# Side-chain swaps in an antibody Fv modelled against a MoaD/ThiS family protein

Target, a MoaD/ThiS family protein: MITVKYIGLYSDLAGITEEKLEIPAEGTTARQLAIELCERFGPEFEHVVFESNRSGWSCAMFINGRAASMKSPIQDGNVITITYQLEGGD

Starting Fv: VH: EVQLVQSGAEVKKPGASVKVSCEASGYTLRDLVINWVRQATGQGPEWMGWMDLETGKTGYAQKFQGRVTLTGDTSISTAYMELSSLRSEDTAVYYCAREWVNKKRGIKYGLHLWGRGTLVTVSS VL: DIVMTQSPSILSASVGDRVTITCRASQTVDNDLAWYQQKPAEAPKLLIYKAKYLKSGVPSRFSGSGSGTEFTLTISSLQPDDFGIYYCQQLYGNVYNFGQGTKVEIK

Here is the predicted structure of the unmutated complex.
């Protein structure tokens, strides 16, 4: 089981603030989990998670409090947080 | 990459039943909603029903109520469609398709991933 | 069940033409309408969701409009790859009926 937390807009678009999900025993990646969460919650959610063509993040993903890249492994017991990127120059 | 893999073509006699399988391959999460759609040659698609692999809930088109049974096995991410009392008019390609849906918000977007289809031929 | 009716049934057009297809529902479906394209021997492919939004990867020459009971799919400049059959589908009710289809063929 992993725990996924959705902050602010991500919670609004998902329709849930936090959930526990089963993943394969071999684990998954941040990218694969994000893709499947977008399939779960729809195109509005995807628009704020990925840049066009899933070329990069539009969100920030944290795994146990550490910023994740798309290749970051996700394993049983991890706590995932999906939230805003830091905005520069505003 | 994710895909829906359907069972092979079937030839049946009138009065028989057919059971078509649809395996969701390459998925990390197992909470899919699978729709079934058939299409006879030269005709438009007919929506048959949906089945939520997570909950086991189903919905059926009125035309097929009583003849179609949708089931699933979440442990192998596989959905099944069984159609009974077959007639020649049931000759069609049968598709499974993943419903694109946010179940938490109750928003349905469409059928965005389809199997390749299973030809079922009903003949004397 | 909600009945979905498309017009025209067959549309003959040339490359470069503007093409418009209409879908009418027997009762309101709000904006819970999808459009699909089907090529010979293939499953339908989702083009438009929620009446007007393009699925990722669909060319910008496709657009959808409408709400309630009347919807249109428009192809602004028809390309060779666009010949095929187009279907609408309502997702408002508990039964997700398709329209009967519109074949777009070479004039």
């Amino acid at each position: 089981m992993i725990t996924v937390k959705y902050i602010g807009l991500y919670s609004d678009l998902a329709g849930i603030t936090e959930e526990k999900l089963e993943i394969p025993a071999e684990g998954t990646t941040a990218r694969q989990l994000a893709i499947e969460l977008c399939e779960r919650f729809g195109p509005e959610f995807e628009h704020v998670v990925f840049e066009s063509n899933r070329s990069g993040w539009s969100c920030a993903m944290f795994i146990n409090g550490r910023a994740a890249s798309m290749k970051s492994p996700i394993q049983d017991g991890n706590v995932i947080t999906i939230t805003y990127q830091l905005e520069g120059g505003d | 990459e994710v895909q829906l893999v359907q069972s092979g073509a079937e030839v049946k006699k009138p009065g028989a039943s057919v059971k078509v399988s649809c395996e969701a391959s390459g998925y990390t999460l197992r909470d899919l909603v699978i729709n079934w759609v058939r299409q006879a040659t030269g005709q438009g698609p007919e929506w048959m029903g949906w089945m939520d692999l997570e909950t086991g809930k189903t919905g059926y088109a009125q035309k097929f109520q009583g003849r179609v049974t949708l089931t699933g096995d979440t442990s192998i991410s596989t959905a099944y469609m069984e159609l009974s009392s077959l007639r020649s008019e049931d000759t069609a390609v049968y598709y499974c398709a993943r419903e694109w849906v946010n179940k938490k918000r109750g928003i349905k977007y469409g059928l965005h991933l389809w199997g390749r289809g299973t030809l079922v031929t009903v003949s004397s | 069940d909600i009945v979905m009716t498309q017009s025209p049934s067959i549309l003959s057009a040339s490359v470069g033409d503007r093409v418009t297809i209409t879908c009418r529902a027997s009762q309101t479906v709000d904006n819970d309408l999808a459009w699909y394209q089907q090529k010979p021997a293939e499953a339908p492919k989702l083009l438009i969701y929620k009446a007007k939004y393009l699925k990722s990867g669909v060319p910008s020459r496709f657009s959808g409009s409408g709400s309630g009971t009347e919807f249109t799919l428009t192809i602004s400049s028809l390309q060779p790859d666009d010949f095929g059959i187009y279907y609408c589908q309502q997702l408002y009710g508990n039964v997700y009926n398709f329209g009967q289809g519109t074949k777009v063929e070479i004039k």

The site centred on the target's helical stretch around Glu36, Glu39 and Arg40. In the starting model, CDR-H1 lay against Glu36 and a neighbouring nonpolar patch of Leu21, Ile23 and Pro24. CDR-H3 covered much of Glu39 to Glu44 and the segment from Leu13 to Ile16.

All structures and binding effects described here were computed, and none was measured. Numbering is sequential along each chain. Binder residues are labelled heavy or light, and all others belong to the target. Each mutant was made from the best design so far and compared with it.

(1) Heavy Arg98→Asn replaced a CDR-H3 residue that lay against Glu39 and formed a salt bridge with it. The mutant was predicted to bind far less tightly than the starting design and was dropped. It could not be placed reliably on the target, plausibly because a short, neutral amide cannot replace the charge pair.

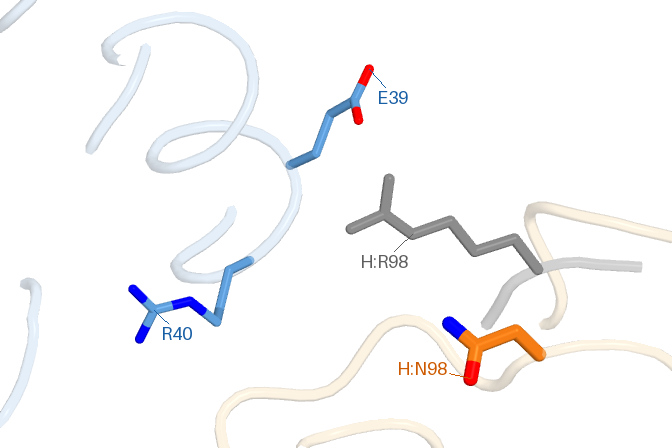
Heavy Arg98→Asn beside Glu39 and Arg40, with the old side chain gray, the new one orange and target residues blue. These views use one predicted model apiece and draw its polar contacts as dashes; a bond that most other predictions lack is treated as absent in the text.

(2) Heavy Arg98→Ala was combined with heavy Arg105→Pro. The first arginine paired with Glu39, while the second covered Leu13 to Gly15 and hydrogen-bonded to the Leu13 backbone. This binder was expected to bind much less avidly and was discarded. No dependable complex emerged. Lost arginine contacts or proline's constraint on the loop could have been responsible.

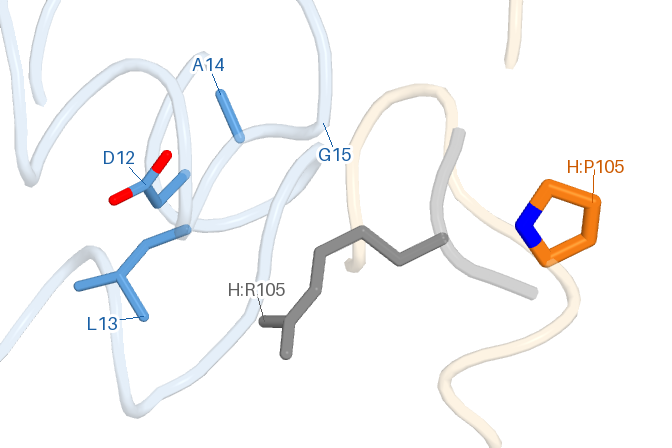
Heavy Arg105→Pro near Asp12 to Gly15, overlaid on the earlier design's pose.

(3) Heavy Tyr27→Met accompanied heavy Asn102→Phe. The tyrosine only grazed Glu36, whereas the asparagine hydrogen-bonded to the backbones of Leu13, Ala14 and Phe41. Carrying both, the binder was predicted to attach far less firmly and was not kept. Its placement was uncertain. Phenylalanine cannot reproduce the amide's hydrogen bonds, although neither swap was tested alone.

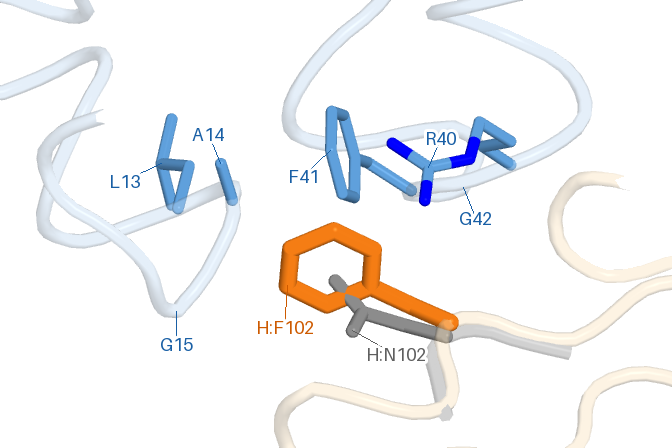
Heavy Asn102→Phe near Leu13, Ala14 and Phe41, overlaid on the earlier design's pose.

(4) Heavy Gly26→Ala and heavy Tyr27→Asp altered CDR-H1 residues that brushed Glu36, with the glycine also skimming Gln32. With this pair included, the binder was expected to underperform the starting design by a wide margin and was dropped. Modelling gave no trustworthy arrangement. Aspartate may have been repelled by Glu36, or the loop may have needed glycine's flexibility.

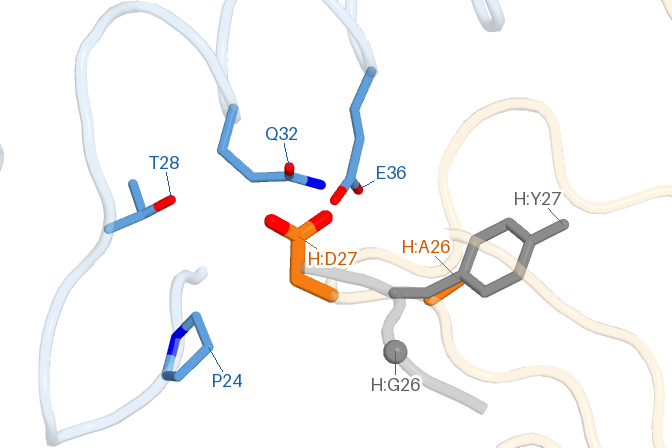
Heavy Gly26→Ala and Tyr27→Asp near target Gln32 and Glu36, overlaid on the earlier design's pose.

(5) Heavy Leu29→Ser shortened a residue that touched Leu21, Glu36 and Arg40 and bonded to Glu36 through its own backbone. With serine in place, the target was predicted to be engaged far better, and this became the best design so far. Serine kept the backbone bond and added a side-chain hydrogen bond to Glu36. Heavy Tyr27 now lay on the nonpolar patch, and heavy Lys104 was no longer close to the like-charged Arg40. The gain may therefore have reflected a resettled interface as well as the new bond.

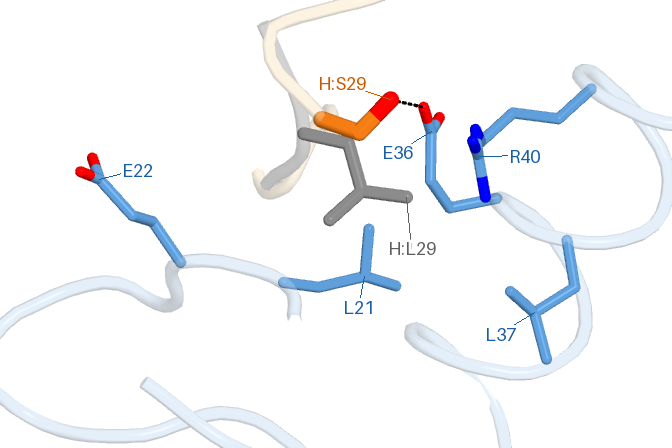
Heavy Leu29→Ser with Leu21, Glu36 and Arg40.

(6) Heavy Tyr27→Thr was paired with light Ser56→Gly. The tyrosine now rested on Ile23, Pro24, Leu33 and Glu36 and bonded to the Glu22 backbone, while the serine scarcely reached Asn53. With both installed, the mutant was modelled as a much inferior binder and set aside. Threonine made only a hydrogen bond to Glu36, and glycine had no persistent contact. The salt bridge from heavy Glu1 to Arg31 and the backbone bond from heavy Ser29 to Glu36 also disappeared. Uncovering the nonpolar patch probably contributed.

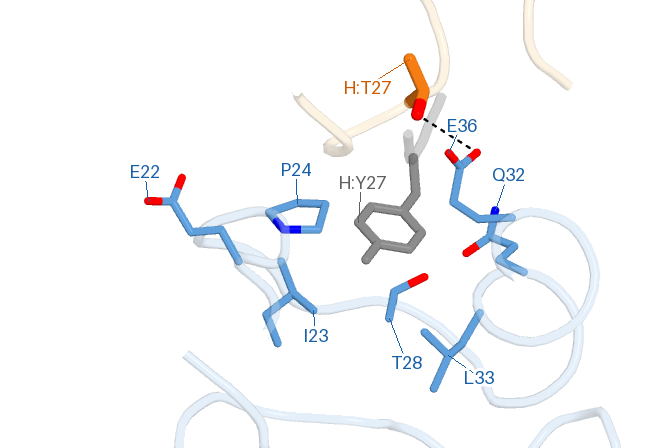
Heavy Tyr27→Thr with Glu22, Ile23, Pro24, Leu33 and Glu36.

(7) Heavy Arg98→Ser came with light Tyr49→Thr. In this design the arginine lay against Glu39 and paired with Glu36, and the tyrosine rested on Pro43. The mutant was predicted to bind far less tightly than the best design so far and was dropped. It had no reliable placement, perhaps because the smaller side chains fell short of these partners.

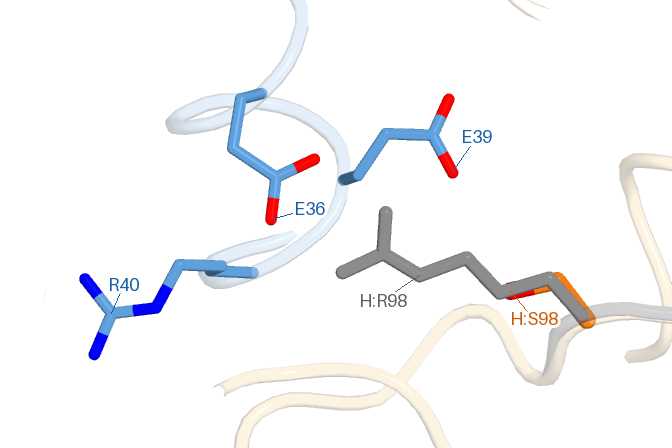
Heavy Arg98→Ser near Glu36, Glu39 and Arg40, overlaid on the earlier design's pose.

(8) Heavy Tyr27→Trp enlarged the ring on Ile23 and Pro24, and heavy Asn102→Ile replaced the amide bonded to the backbones of Leu13, Ala14 and Phe41. This binder was expected to bind much less avidly and was discarded. The complex remained poorly defined. Isoleucine's side chain cannot hydrogen-bond, and tryptophan may have fitted poorly, but the effects were not separated.

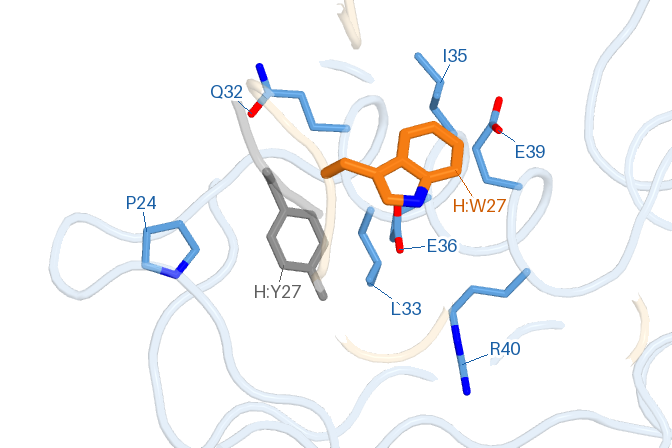
Heavy Tyr27→Trp near Pro24, Leu33 and Glu36, overlaid on the earlier design's pose.

(9) Heavy Lys104→Pro changed a CDR-H3 residue lying on Gly15 and Ile16. Carrying proline, the binder was predicted to attach far less firmly and was not kept. No clear binding geometry was found. Proline restricts the backbone and may have distorted the loop that presents heavy Asn102 and heavy Arg105.

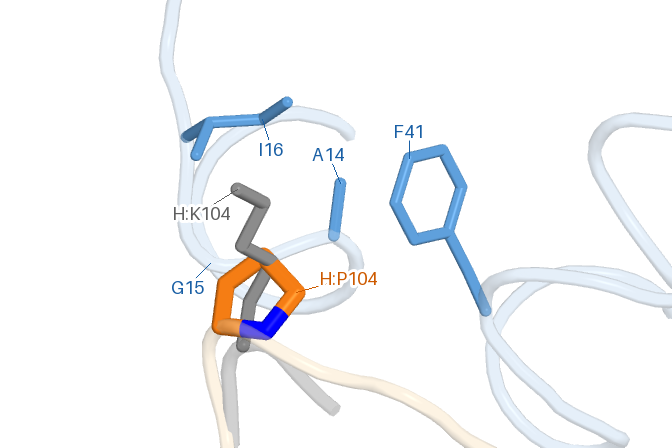
Heavy Lys104→Pro with Ala14, Gly15, Ile16 and Phe41.

(10) Heavy Asp31→Ser removed a salt-bridge partner of Arg40, and heavy Lys104→Ile changed the residue on Gly15 and Ile16. With both included, the binder was expected to outbind the best design so far, and both were carried forward. Serine lay against Arg40, and isoleucine kept the lysine's contacts. Heavy Ser29 now touched Arg40, heavy Arg98 regained its salt bridge with Glu39, and heavy Trp100 reached Glu46. A nonpolar side chain may suit Ile16 better, although either swap could have produced the gain.

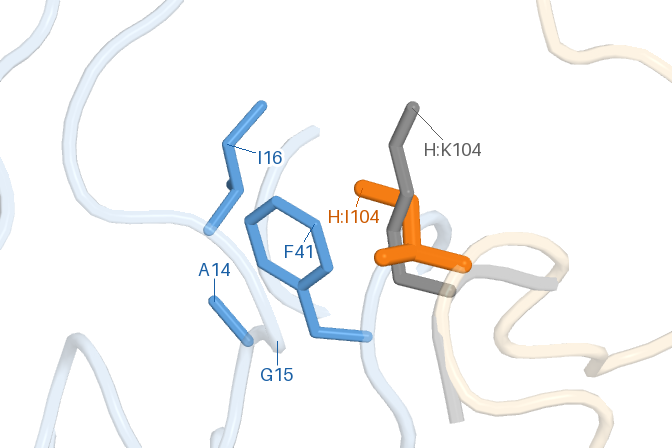
Heavy Lys104→Ile with Ala14, Gly15, Ile16 and Phe41.

(11) Heavy Tyr27→His and light Tyr49→Gln replaced the rings on the nonpolar patch and on Pro43, respectively. With these in place, the target was predicted to be engaged far worse, and the pair was dropped. Histidine only grazed Glu36, and glutamine hardly met Pro43. These more polar residues apparently could not match tyrosine's broad packing surface.

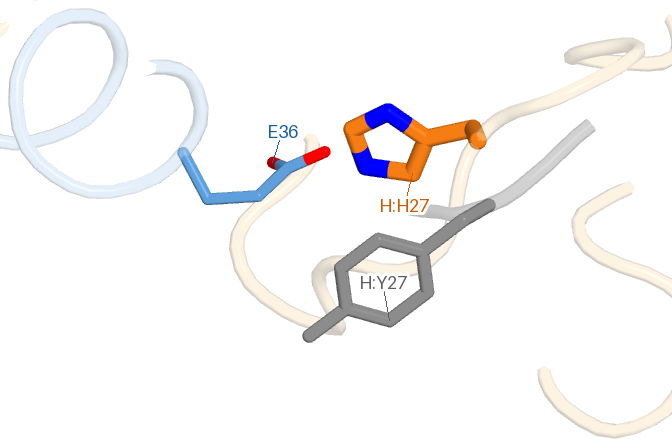
Heavy Tyr27→His near Glu36, with the old binder overlaid on the new pose.

(12) Heavy Gly26→Asn added a side chain at a position with no persistent target contact. The mutant was modelled as a much inferior binder and discarded. Asparagine brushed Gln32 and Glu36. Heavy Tyr27 lost its hold on Glu22, Ile23 and Pro24, while heavy Thr28 moved against Pro24. Glycine probably permitted a loop shape that seated its neighbours well.

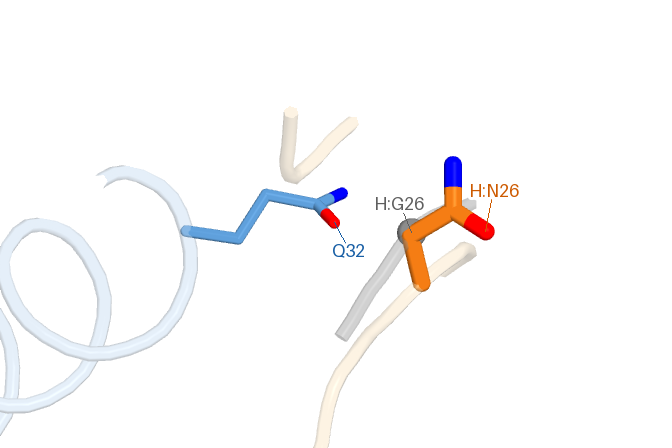
Heavy Gly26→Asn beside Gln32.

(13) Heavy Thr28→Phe was combined with heavy Ser29→Leu, a return to the starting residue. The threonine only skimmed Glu36, whereas the serine hydrogen-bonded to Glu36 and Arg40. The mutant was predicted to bind more tightly and became the best design so far. Phenylalanine spread across target Ile23, Pro24, Thr28, Gln32, Leu33 and Glu36, leucine reached Leu21, and both bonded to Glu36 through their backbones. Heavy Tyr27 left Glu22, Ile23 and Pro24, and heavy Arg105 gained a salt bridge with Glu44. The new ring appeared to take over the nonpolar patch, possibly making leucine more suitable than before, although neither swap was isolated in this setting.

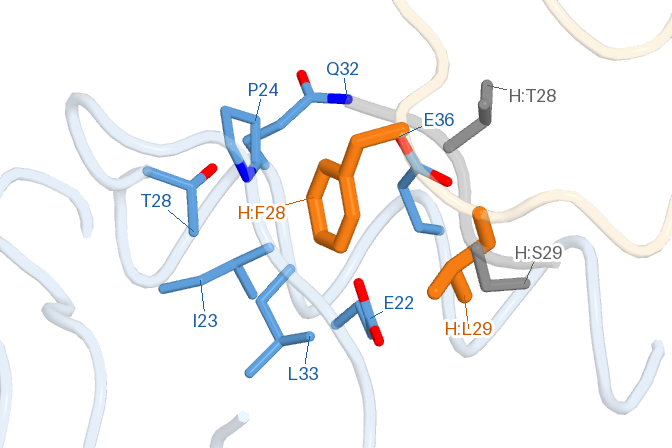
Heavy Thr28→Phe and Ser29→Leu with target Ile23, Pro24, Thr28, Leu33 and Glu36.

(14) Heavy Arg98→Tyr replaced the salt-bridge partner of Glu39. Alongside it, heavy Tyr109→Ser removed a ring that covered Gly42 to Glu44 and hydrogen-bonded to Glu44. This binder was expected to bind far less avidly and was dropped. It could not be positioned with confidence, and losing either the charge or the ring could explain the result.

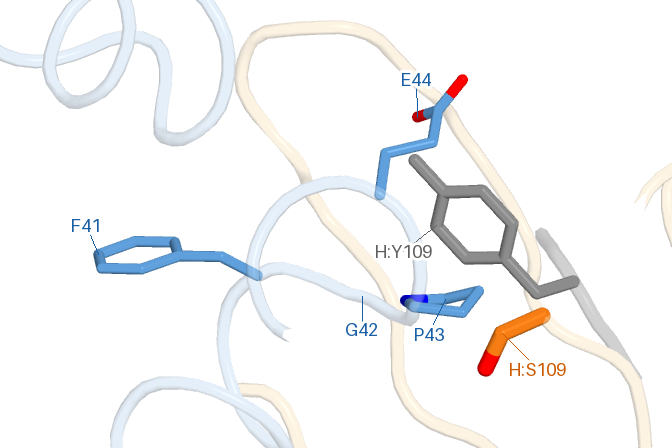
Heavy Tyr109→Ser near Phe41 to Glu44, overlaid on the earlier design's pose.

(15) Heavy Leu29→Asp came with heavy Arg105→Lys. The leucine touched Leu21 and Glu36, while the arginine covered Leu13 to Gly15 and paired with Glu44. Carrying both, the binder was predicted to attach less firmly and was not kept. Aspartate formed a salt bridge with Arg40 but lost Leu21 and sat near the like-charged Glu36. Lysine bonded to the backbone of Asp12 instead of Leu13 and lacked the bridge to Glu44. The repulsion and lost contacts probably outweighed the new pairing.

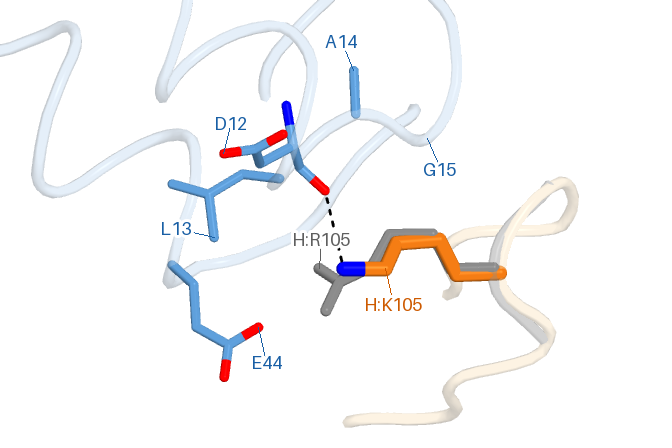
Heavy Arg105→Lys with Asp12 to Gly15 and Glu44.

(16) Heavy Tyr27→Glu replaced a ring that by now rested only on Glu36. With glutamate included, the binder was expected to underperform the best design so far and was set aside. The new side chain still lay against Glu36, so repulsion between the carboxylates was the likely cost.

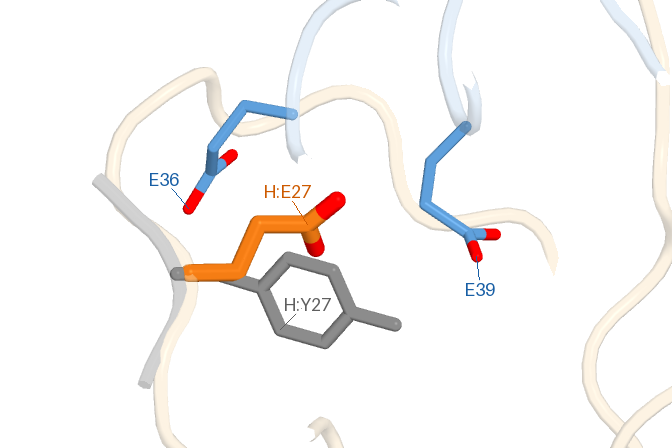
Heavy Tyr27→Glu with Glu36 and Glu39.

(17) Heavy Leu29→Tyr enlarged a residue that touched Leu21 and Glu36 and bonded to the latter through its backbone. With tyrosine in place, the target was predicted to be engaged about equally well, and leucine was retained. Tyrosine lay against Glu36 without the backbone bond or the Leu21 contact. The contacts did not explain why these losses were tolerated.

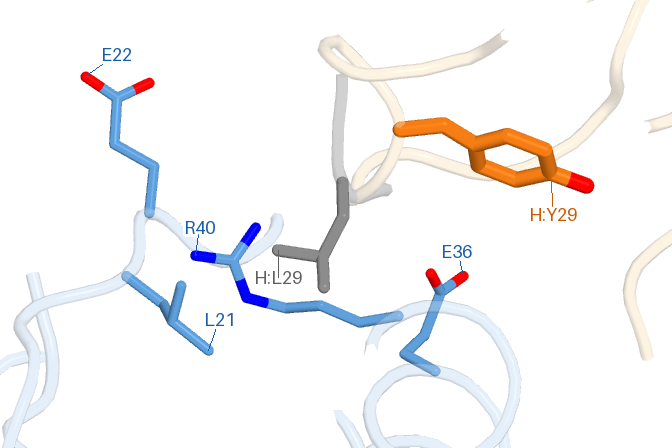
Heavy Leu29→Tyr with Leu21, Glu22, Glu36 and Arg40.

Mutant 13 was the best design overall, with a confidently modelled interface and far better predicted binding than the start. It carried heavy Thr28→Phe, heavy Asp31→Ser and heavy Lys104→Ile, with heavy position 29 restored to leucine.

Final Fv: VH: EVQLVQSGAEVKKPGASVKVSCEASGYFLRSLVINWVRQATGQGPEWMGWMDLETGKTGYAQKFQGRVTLTGDTSISTAYMELSSLRSEDTAVYYCAREWVNKIRGIKYGLHLWGRGTLVTVSS VL: DIVMTQSPSILSASVGDRVTITCRASQTVDNDLAWYQQKPAEAPKLLIYKAKYLKSGVPSRFSGSGSGTEFTLTISSLQPDDFGIYYCQQLYGNVYNFGQGTKVEIK

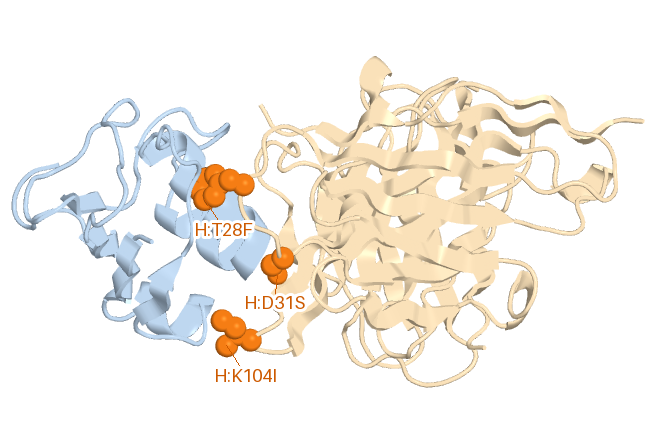
The final complex, with the target pale blue, the binder pale orange and side chains that differ from the start as orange spheres.

Against this target, the predictions favored a CDR-H1 aromatic ring on Ile23, Pro24 and Leu33, supplied first by heavy Tyr27 and finally by heavy Phe28. They also favored keeping heavy Gly26 and heavy Tyr27. Heavy position 29 accepted serine, leucine or tyrosine, depending on its neighbours. Neutral serine at heavy 31 and nonpolar isoleucine at heavy 104 were favored as a pair.

In CDR-H3, the preferred models placed arginine at heavy 98 and 105, opposite Glu39 and Glu44, and a small amide at heavy 102 against exposed target backbone. Aromatic heavy Trp100, heavy Tyr109 and light Tyr49 surrounded Pro43. Of these positions, only heavy 98 was tested alone, and heavy Trp100 was never varied. The predictions argued against acidic side chains beside Glu36, proline in the heavy 104–105 stretch, and replacing the interface tyrosines with smaller polar residues.